Mutational analysis of a nanobody designed against a Synechococcus PAS fold protein

The starting design is a 126-residue nanobody (VHH) modelled against a PAS fold protein, possibly a single domain of it, from an unclassified Synechococcus. All structures and binding outcomes described here are predicted, and none has been measured.

Target: MENLLSLVVNATDNCIYVKDRDLRFLFVNSAVSRLYEADAESMIGKSDIDFIAPEQSALFNEADRRVIDSGVKECFRFEIEIKGVIYIAEDHKFPVMIDGSRCVAGIGVLTPKAG

Starting nanobody: QVQLQESGGGLVQAGGSLRLSCAASGSISSFIGMGWYRQAPGKEREFVAGITSFGSTNYADSVKGRFTISRDNAKNTVYLQMNSLKPEDTAVYYCAVQRVFRLYGSFGSESDMDYWGQGTQVTVSS

Predicted starting complex, target first:
Amino acid sequence: MENLLSLVVNATDNCIYVKDRDLRFLFVNSAVSRLYEADAESMIGKSDIDFIAPEQSALFNEADRRVIDSGVKECFRFEIEIKGVIYIAEDHKFPVMIDGSRCVAGIGVLTPKAG
Amino acid sequence: QVQLQESGGGLVQAGGSLRLSCAASGSISSFIGMGWYRQAPGKEREFVAGITSFGSTNYADSVKGRFTISRDNAKNTVYLQMNSLKPEDTAVYYCAVQRVFRLYGSFGSESDMDYWGQGTQVTVSS
């Protein structure tokens, strides 16, 4: 039954996503949908560059490529401004094998920076 | 807190070379971009060169082909190699960094720079 998994995955404020070897979205949870201001179904098959600033997408995609190429998980920590609020972002990226292809999945945690 | 320390300035004859360094306290990997600006006496501060966290570079037209910006993440340092110096390059050179990424916004404008160094004097004699 997929209701439980869907409920859990969409109940968190943490971003959860999966990208294929070409860095196109295979999955996004509702937190990613809210962050990127796009319907989750419309995001499938597209990439970060289709939704966010080119420099930010390149930064994310560089880390995505490293994880896919190396097969080694990484935590990518940085400061980001979203709608006037500065957050500390922790993006935990890890490889996952899907249908014989190494893909990258991740869990992104956003914590408002203490003012 | 981020602090920037420039070094490598000085007096040089026209046609000469200098290499400026900007050492950052804290992790350089948390910066969007780093750049060099300069201010000559009686003039407004102007952009010289910039480098993004993923290695893309940009230069003011007046320095293209003569100046090269680079970064060494292991040393938390950005360099400005200045060749074929001219008296017009005389100025105080400032290092600046943009630390905060912006999900939807443009990057790299002077108003987006979050931290500035104290400056280092470069004087080019004829």
């Amino acid at each position: 039954m997929e209701n439980l998994l869907s409920l859990v995955v969409n109940a968190t404020d943490n971003c959860i996503y999966v990208k294929d070897r070409d860095l196109r979205f295979l999955f996004v949870n509702s937190a990613v949908s809210r962050l990127y201001e796009a319907d989750a179904e419309s995001m499938i098959g597209k990439s970060d560059i289709d939704f966010i600033a080119p420099e930010q997408s390149a930064l994310f995609n560089e880390a995505d490529r490293r994880v896919i190429d190396s097969g080694v998980k990484e935590c990518f920590r940085f400061e980001i401004e979203i709608k006037g609020v500065i957050y500390i972002a922790e993006d935990h990226k890890f490889p996952v094998m899907i249908d014989g292809s190494r893909c990258v999945a991740g869990i992104g945690v956003l914590t408002p920076k203490a003012g | 807190q981020v602090q920037l320390q420039e070094s490598g300035g000085g007096l040089v004859q026209a046609g000469g070379s200098l290499r400026l360094s900007c050492a950052a306290s804290g992790s350089i990997s948390s910066f969007i971009g780093m750049g060099w600006y300069r201010q000559a006496p009686g003039k407004e501060r102007e952009f010289v060169a910039g480098i993004t966290s993923f290695g893309s570079t940009n230069y003011a037209d007046s320095v293209k082909g003569r100046f090269t910006i680079s970064r060494d993440n292991a040393k938390n340092t950005v360099y400005l190699q200045m060749n074929s110096l001219k008296p017009e390059d005389t100025a105080v050179y400032y290092c600046a960094v943009q630390r905060v990424f912006r999900l939807y916004g443009s990057f790299g404008s002077e108003s987006d720079m979050d931290y500035w160094g104290q400056g280092t004097q470069v004087t080019v004699s004829s």

Numbering is sequential along each chain rather than by an antibody scheme, and residues are the nanobody's unless assigned to the target. CDR3 makes most of the contacts. Phe101 lies between the target's helical Gln56 and Leu59 and its strand residues Phe78 and Ile80, and forms backbone hydrogen bonds with target Glu79 and Glu81. Arg99 and Arg102, respectively, form salt bridges with those glutamates. Leu103 rests against target Leu35, Ile52 and Ile80, while Phe54 in CDR2 meets target Glu55 and Ala58. This design is the first lead.

(1) Phe54Lys + Phe101Trp + Leu103Lys is predicted to be deleterious. The mutant has no reliable pose. Two hydrophobic contact residues become charged and the ring at 101 grows, so desolvation and crowding are both plausible causes, but they cannot be separated.

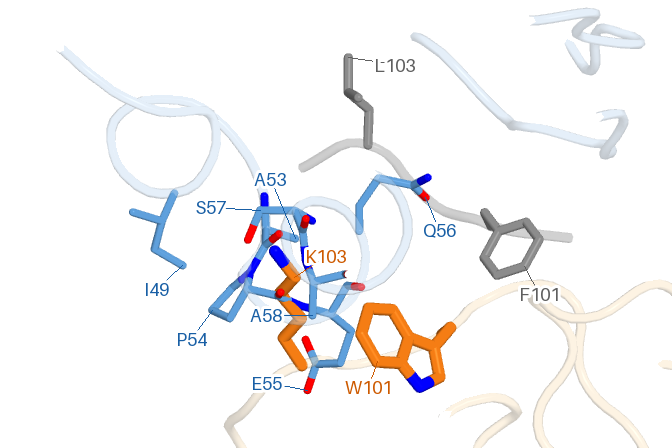
Phe101Trp and Leu103Lys overlaid on the lead's pose near target Ala53, Glu55 and Gln56, with old side chains gray, new ones orange and target residues blue. Each close-up shows one of several predicted models, with close polar atoms joined by dashes; the discussion ignores those that don't recur across predictions.

(2) Leu103His has lower predicted affinity. No convincing complex emerges. Leucine sits among the target's aliphatic Leu35, Ile52 and Ile80, which probably offer a polar imidazole little in exchange for lost hydration.

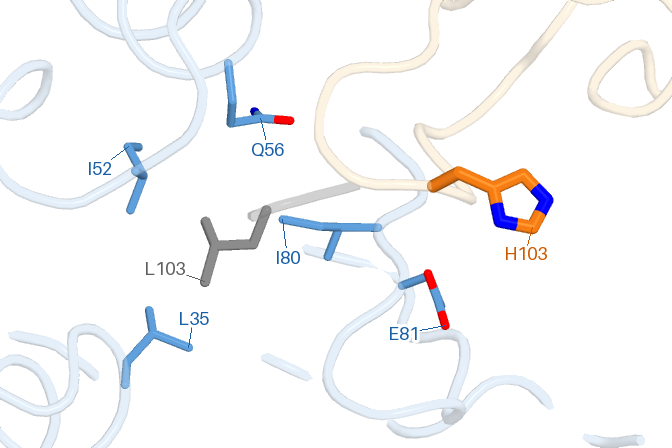
Leu103His overlaid on the lead's pose, with target Leu35, Ile52 and Ile80.

(3) Phe107Leu is predicted to be neutral and is not retained. Leucine lies against target Glu55 as phenylalanine does, suggesting that this contact needs no aromatic ring.

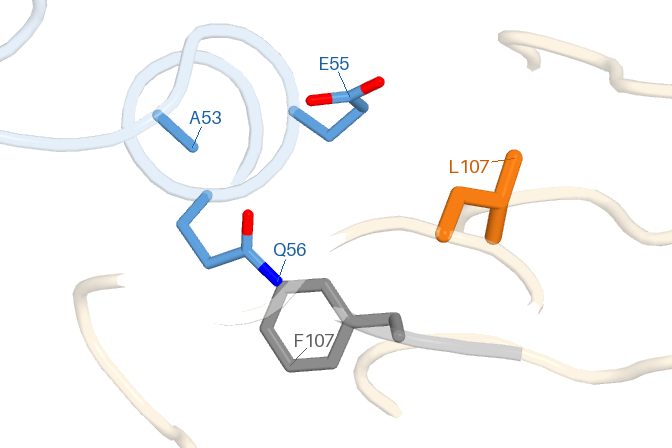
Phe107Leu beside target Ala53, Glu55 and Gln56.

(4) Phe101Met is strongly favored by the calculation and becomes the current lead. Methionine keeps the backbone hydrogen bonds and the contacts with target Gln56, Leu59, Phe78 and Ile80, and also reaches target Phe60. Leu103 now meets that ring too, while Phe54 trades target Glu55 for Glu62. A flexible, unbranched side chain may fit between helix and strand better than a rigid ring.

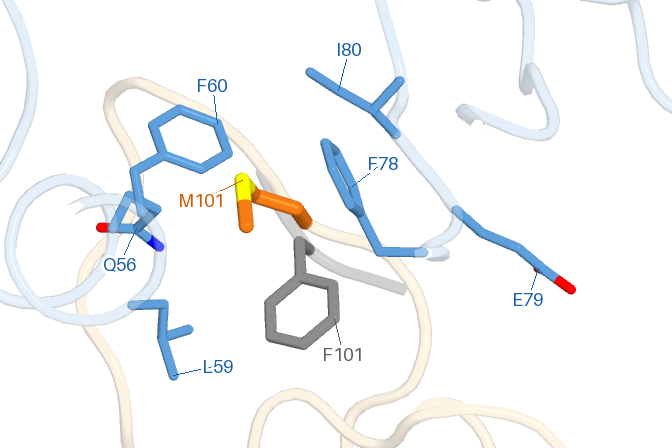
Phe101Met among target Gln56, Leu59, Phe60, Phe78 and Ile80.

(5) For Gln98Trp + Arg99Asn + Phe107Leu, predicted affinity is much lower. The pose becomes uncertain. Asparagine cannot reproduce the salt bridge from Arg99 to target Glu79, and tryptophan adds bulk where glutamine only grazes target Gln56. These two are the likelier causes, since Phe107Leu alone is tolerated in the starting design.

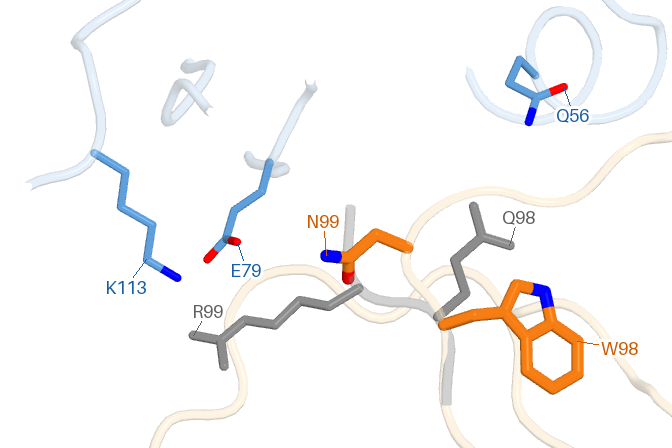
Gln98Trp and Arg99Asn overlaid on the lead's pose, with target Gln56, Glu79 and Lys113.

(6) Gly108Asp leaves predicted affinity essentially unchanged, and the current lead stands. Glycine has no persistent target contact. Aspartate brings a negative charge near target Glu55 at no evident cost, perhaps because solvent screens the pair.

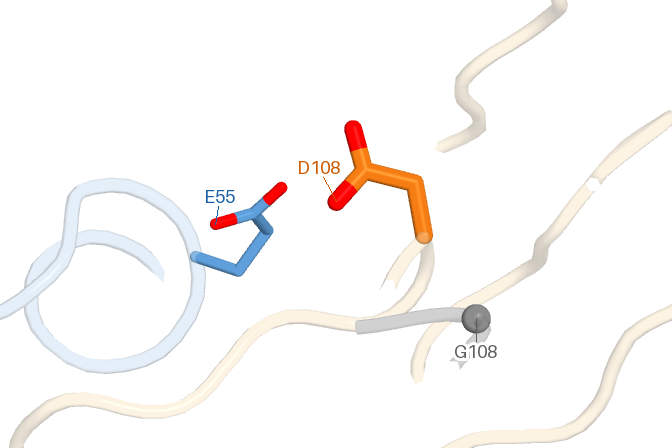
Gly108Asp near target Glu55.

(7) Ser53Tyr + Tyr104Asn + Gly105Ala is predicted to be beneficial, and all three mutations are carried forward. Ser53 only brushes target Leu59, whereas tyrosine packs against target Phe76. Asn104 gives up the former tyrosine's packing on target Ile52, and position 105 remains in light contact. Elsewhere, Phe54 gains target Phe76, Thr52 gains target Leu59, and Ser56 hydrogen-bonds to target Glu62. Met101 loses its contact with target Leu59, and Arg102 its hydrogen bond with target Gln56. Fuller CDR2 engagement may explain the gain, although no mutation is isolated.

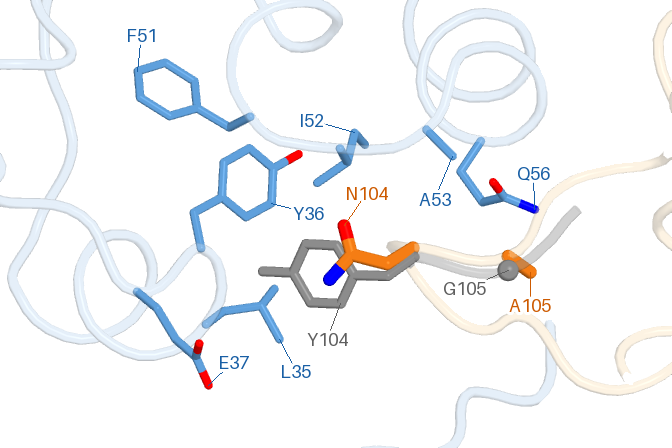
Tyr104Asn and Gly105Ala near target Phe51, Ile52, Ala53 and Gln56.

(8) The calculation strongly disfavors Thr52Ser + Val100Pro. No dependable pose is found. Serine lacks the methyl group of Thr52, a residue that contacts target Leu59 and hydrogen-bonds to target Glu62. Val100 lies along target Glu79, Ile80 and Glu81, where proline could distort the neighboring backbone pairing. Either mutation may be responsible.

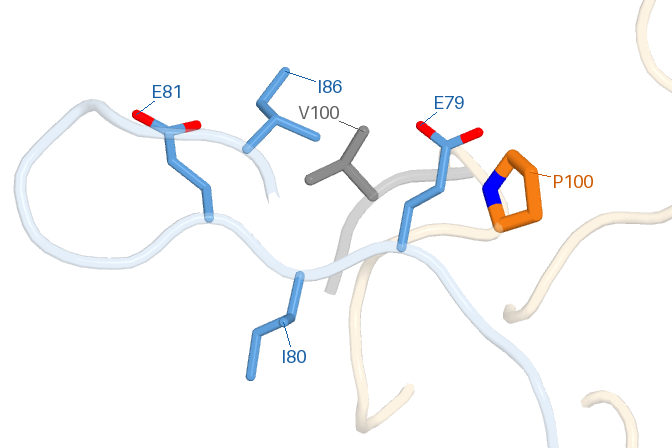
Val100Pro overlaid on the lead's pose, with target Glu79, Ile80, Glu81 and Ile86.

(9) With Phe107Met + Gly108Asp, predicted affinity is higher, and this mutant becomes the current lead. Methionine preserves the packing and backbone hydrogen bond with target Glu55, which Asp108 only skims. Ile32 in CDR1 gains target Phe76, and Arg102 regains its hydrogen bond with target Gln56 and packs against target Glu81. Arg99 loses packing with target Glu79. The local contacts do not explain the gain, and the neutral result for Gly108Asp in an earlier lead is not enough to credit methionine.

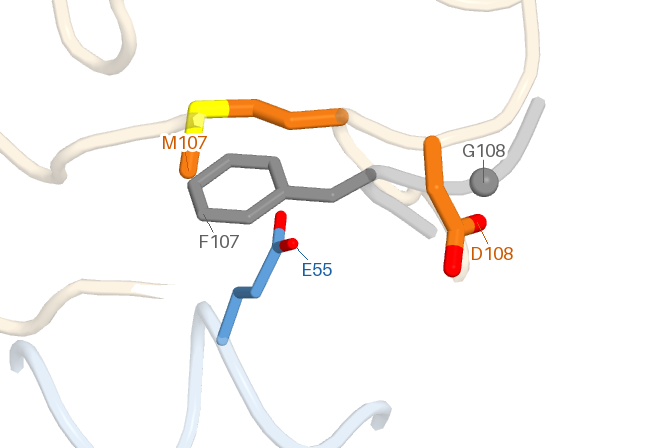
Phe107Met and Gly108Asp beside target Glu55.

(10) Ser30Tyr + Thr52Ser is predicted to be highly deleterious. Tyrosine adds only glancing contacts with target Arg77 and Phe78 where serine has no steady ones, and position 52 loses its light contacts with target Leu59 and Glu62. Ile32 and Tyr53 both leave target Phe76, while Phe54 exchanges target Arg66 for Ala58. Weaker coverage of target Phe76 is a plausible cause.

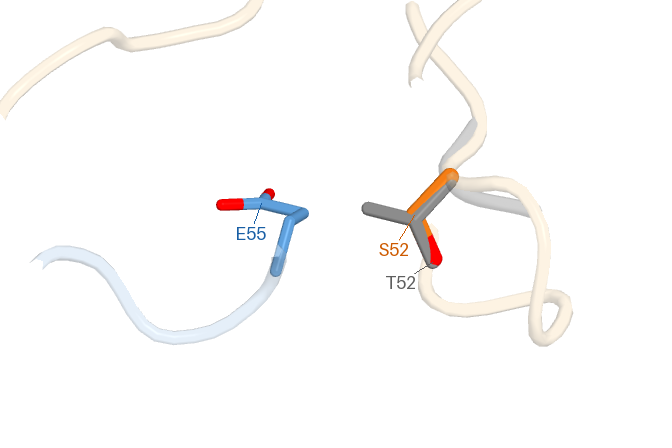
Thr52Ser near target Glu55, with the previous nanobody overlaid on the mutant's pose.

(11) Predicted affinity is far lower for Thr52Leu + Ser56Asn + Arg102Trp. The nanobody cannot be placed reliably. Tryptophan removes the charge that pairs with target Glu81, asparagine alters the hydrogen-bond partner of target Glu62, and leucine enlarges a residue lightly touching the target helix. Their separate effects are unknown.

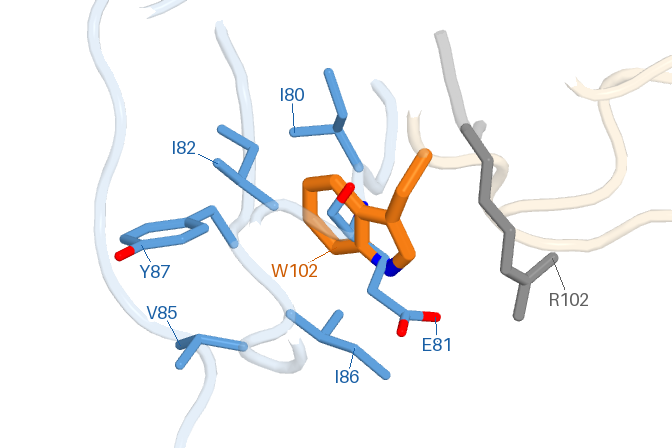
Arg102Trp overlaid on the lead's pose, with target Ile80, Glu81 and Ile82.

(12) Arg99Lys is neutral in the calculation and is not adopted. Both side chains form a salt bridge with target Glu79 and sit near the like charge of target Lys113, so either cation appears to serve.

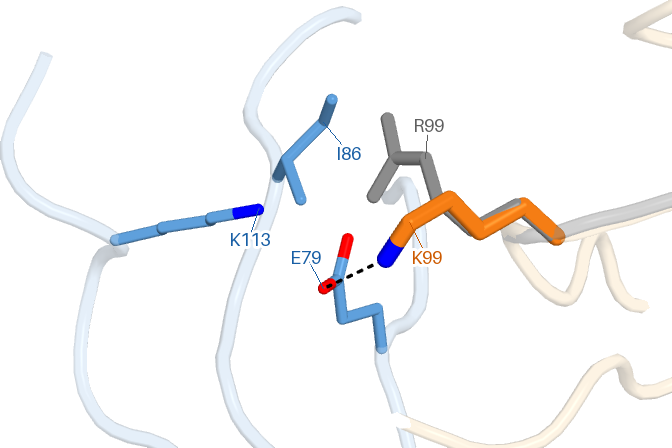
Arg99Lys with target Glu79, Ile86 and Lys113.

(13) Asn58Asp + Arg99Lys makes little difference to predicted affinity, leaving the current lead in place. Lysine again preserves the salt bridge. Asn58 scarcely contacts target Glu55, and an aspartate near that carboxylate seems to be tolerated, as it is at 108.

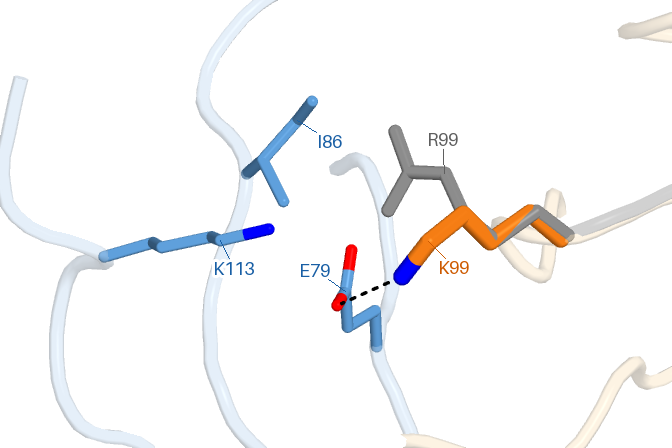
Arg99Lys, as modelled in the double mutant, with target Glu79, Ile86 and Lys113.

(14) Ser30Tyr + Ile32Leu + Val100Ile is strongly disfavored by the calculation. The pose shifts, with Tyr30 taking over target Leu59 and Phe76 from position 32, which now contacts target Glu55 and Leu59. Ile100 keeps the valine's contacts and adds target Ile86. Tyr53 moves from target Phe76 to Ala58, Leu59 and Glu62, and Phe54 loses the latter two. The new contacts apparently do not compensate for displacing CDR2.

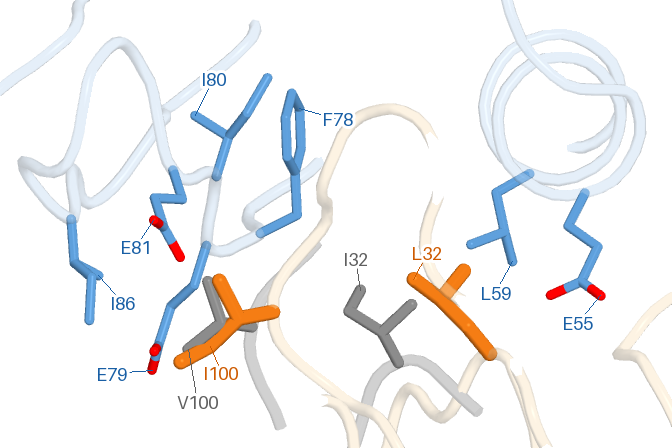
Ile32Leu and Val100Ile with target Glu55, Leu59, Phe78, Ile80 and Ile86.

(15) Ile32Leu alone lowers predicted affinity. Isoleucine spans target Leu59 and Phe76, touching both helix and strand, whereas leucine contacts only the strand's Phe76 and Phe78. Because the two are isomers, the difference probably reflects shape.

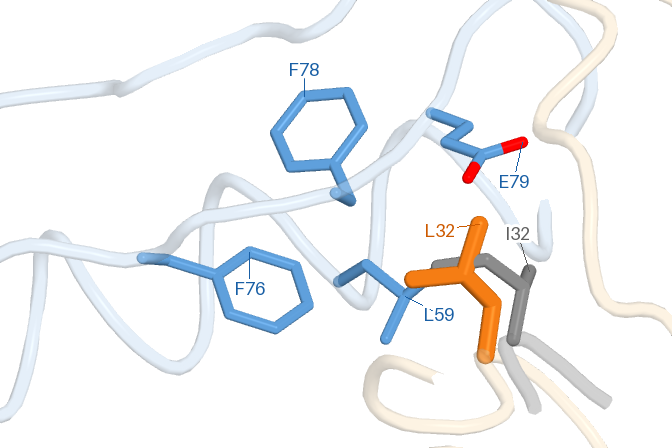
Ile32Leu with target Leu59, Phe76 and Phe78.

(16) Tyr53Arg + Arg102Lys is predicted to be markedly deleterious. Arg53 still contacts target Phe76 and adds a hydrogen bond to the backbone of target Arg77, but Ile32 leaves that ring. Lys102 keeps its packing against target Glu81 while losing the salt bridge, and both it and Ala105 lose their hydrogen bonds with target Gln56. Lysine's shorter reach may matter here, though the cost cannot be assigned to one mutation.

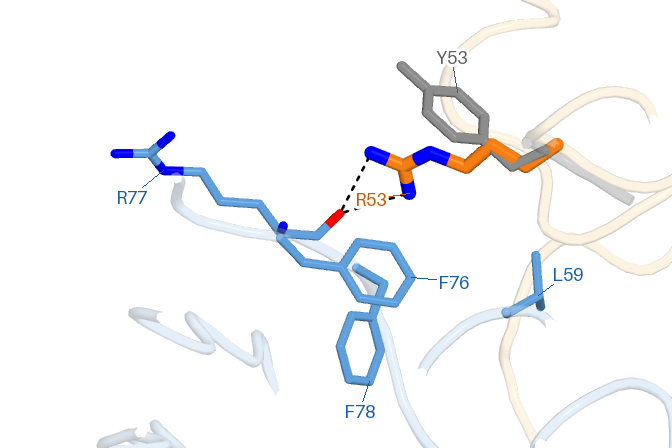
Tyr53Arg with target Leu59, Phe76, Arg77 and Phe78.

The best design is mutant 9, which carries Ser53Tyr + Phe101Met + Tyr104Asn + Gly105Ala + Phe107Met + Gly108Asp. Its interface is confidently modelled, and its predicted affinity is much higher than that of the starting design.

Final nanobody: QVQLQESGGGLVQAGGSLRLSCAASGSISSFIGMGWYRQAPGKEREFVAGITYFGSTNYADSVKGRFTISRDNAKNTVYLQMNSLKPEDTAVYYCAVQRVMRLNASMDSESDMDYWGQGTQVTVSS

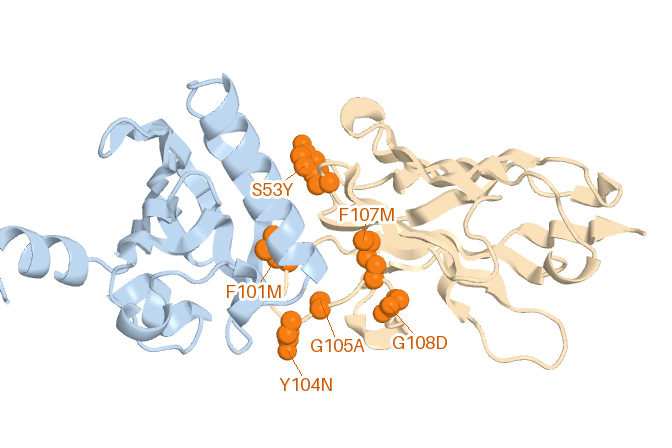
The final complex, with the target pale blue, the nanobody pale orange and side chains that differ from the start as orange spheres.

The predictions favor a hydrophobic CDR3 center, with flexible methionine at 101 reaching target Phe60, Phe78 and Ile80, and leucine at 103 against target Leu35, Tyr36, Ile52 and Phe60. Beside it, Val100 follows the target strand, the backbone of 101 pairs with target Glu79 and Glu81, and cations meet their side chains: arginine or lysine at 99, and arginine in the best design at 102. A second patch is favored around target Leu59 and Phe76, formed by β-branched Ile32 and aromatic Tyr53 and Phe54, with the hydroxyl of Ser56 meeting target Glu62. Near target Glu55, position 107 accepts several hydrophobic side chains, and aspartate is tolerated at 58 and 108.

The calculations argue most directly against histidine at 103 and leucine at 32. Tyrosine at 30, proline at 100, loss of the charge at 99, and replacement of Thr52 or Arg102 also warrant caution, although these are disfavored only in combination with other mutations.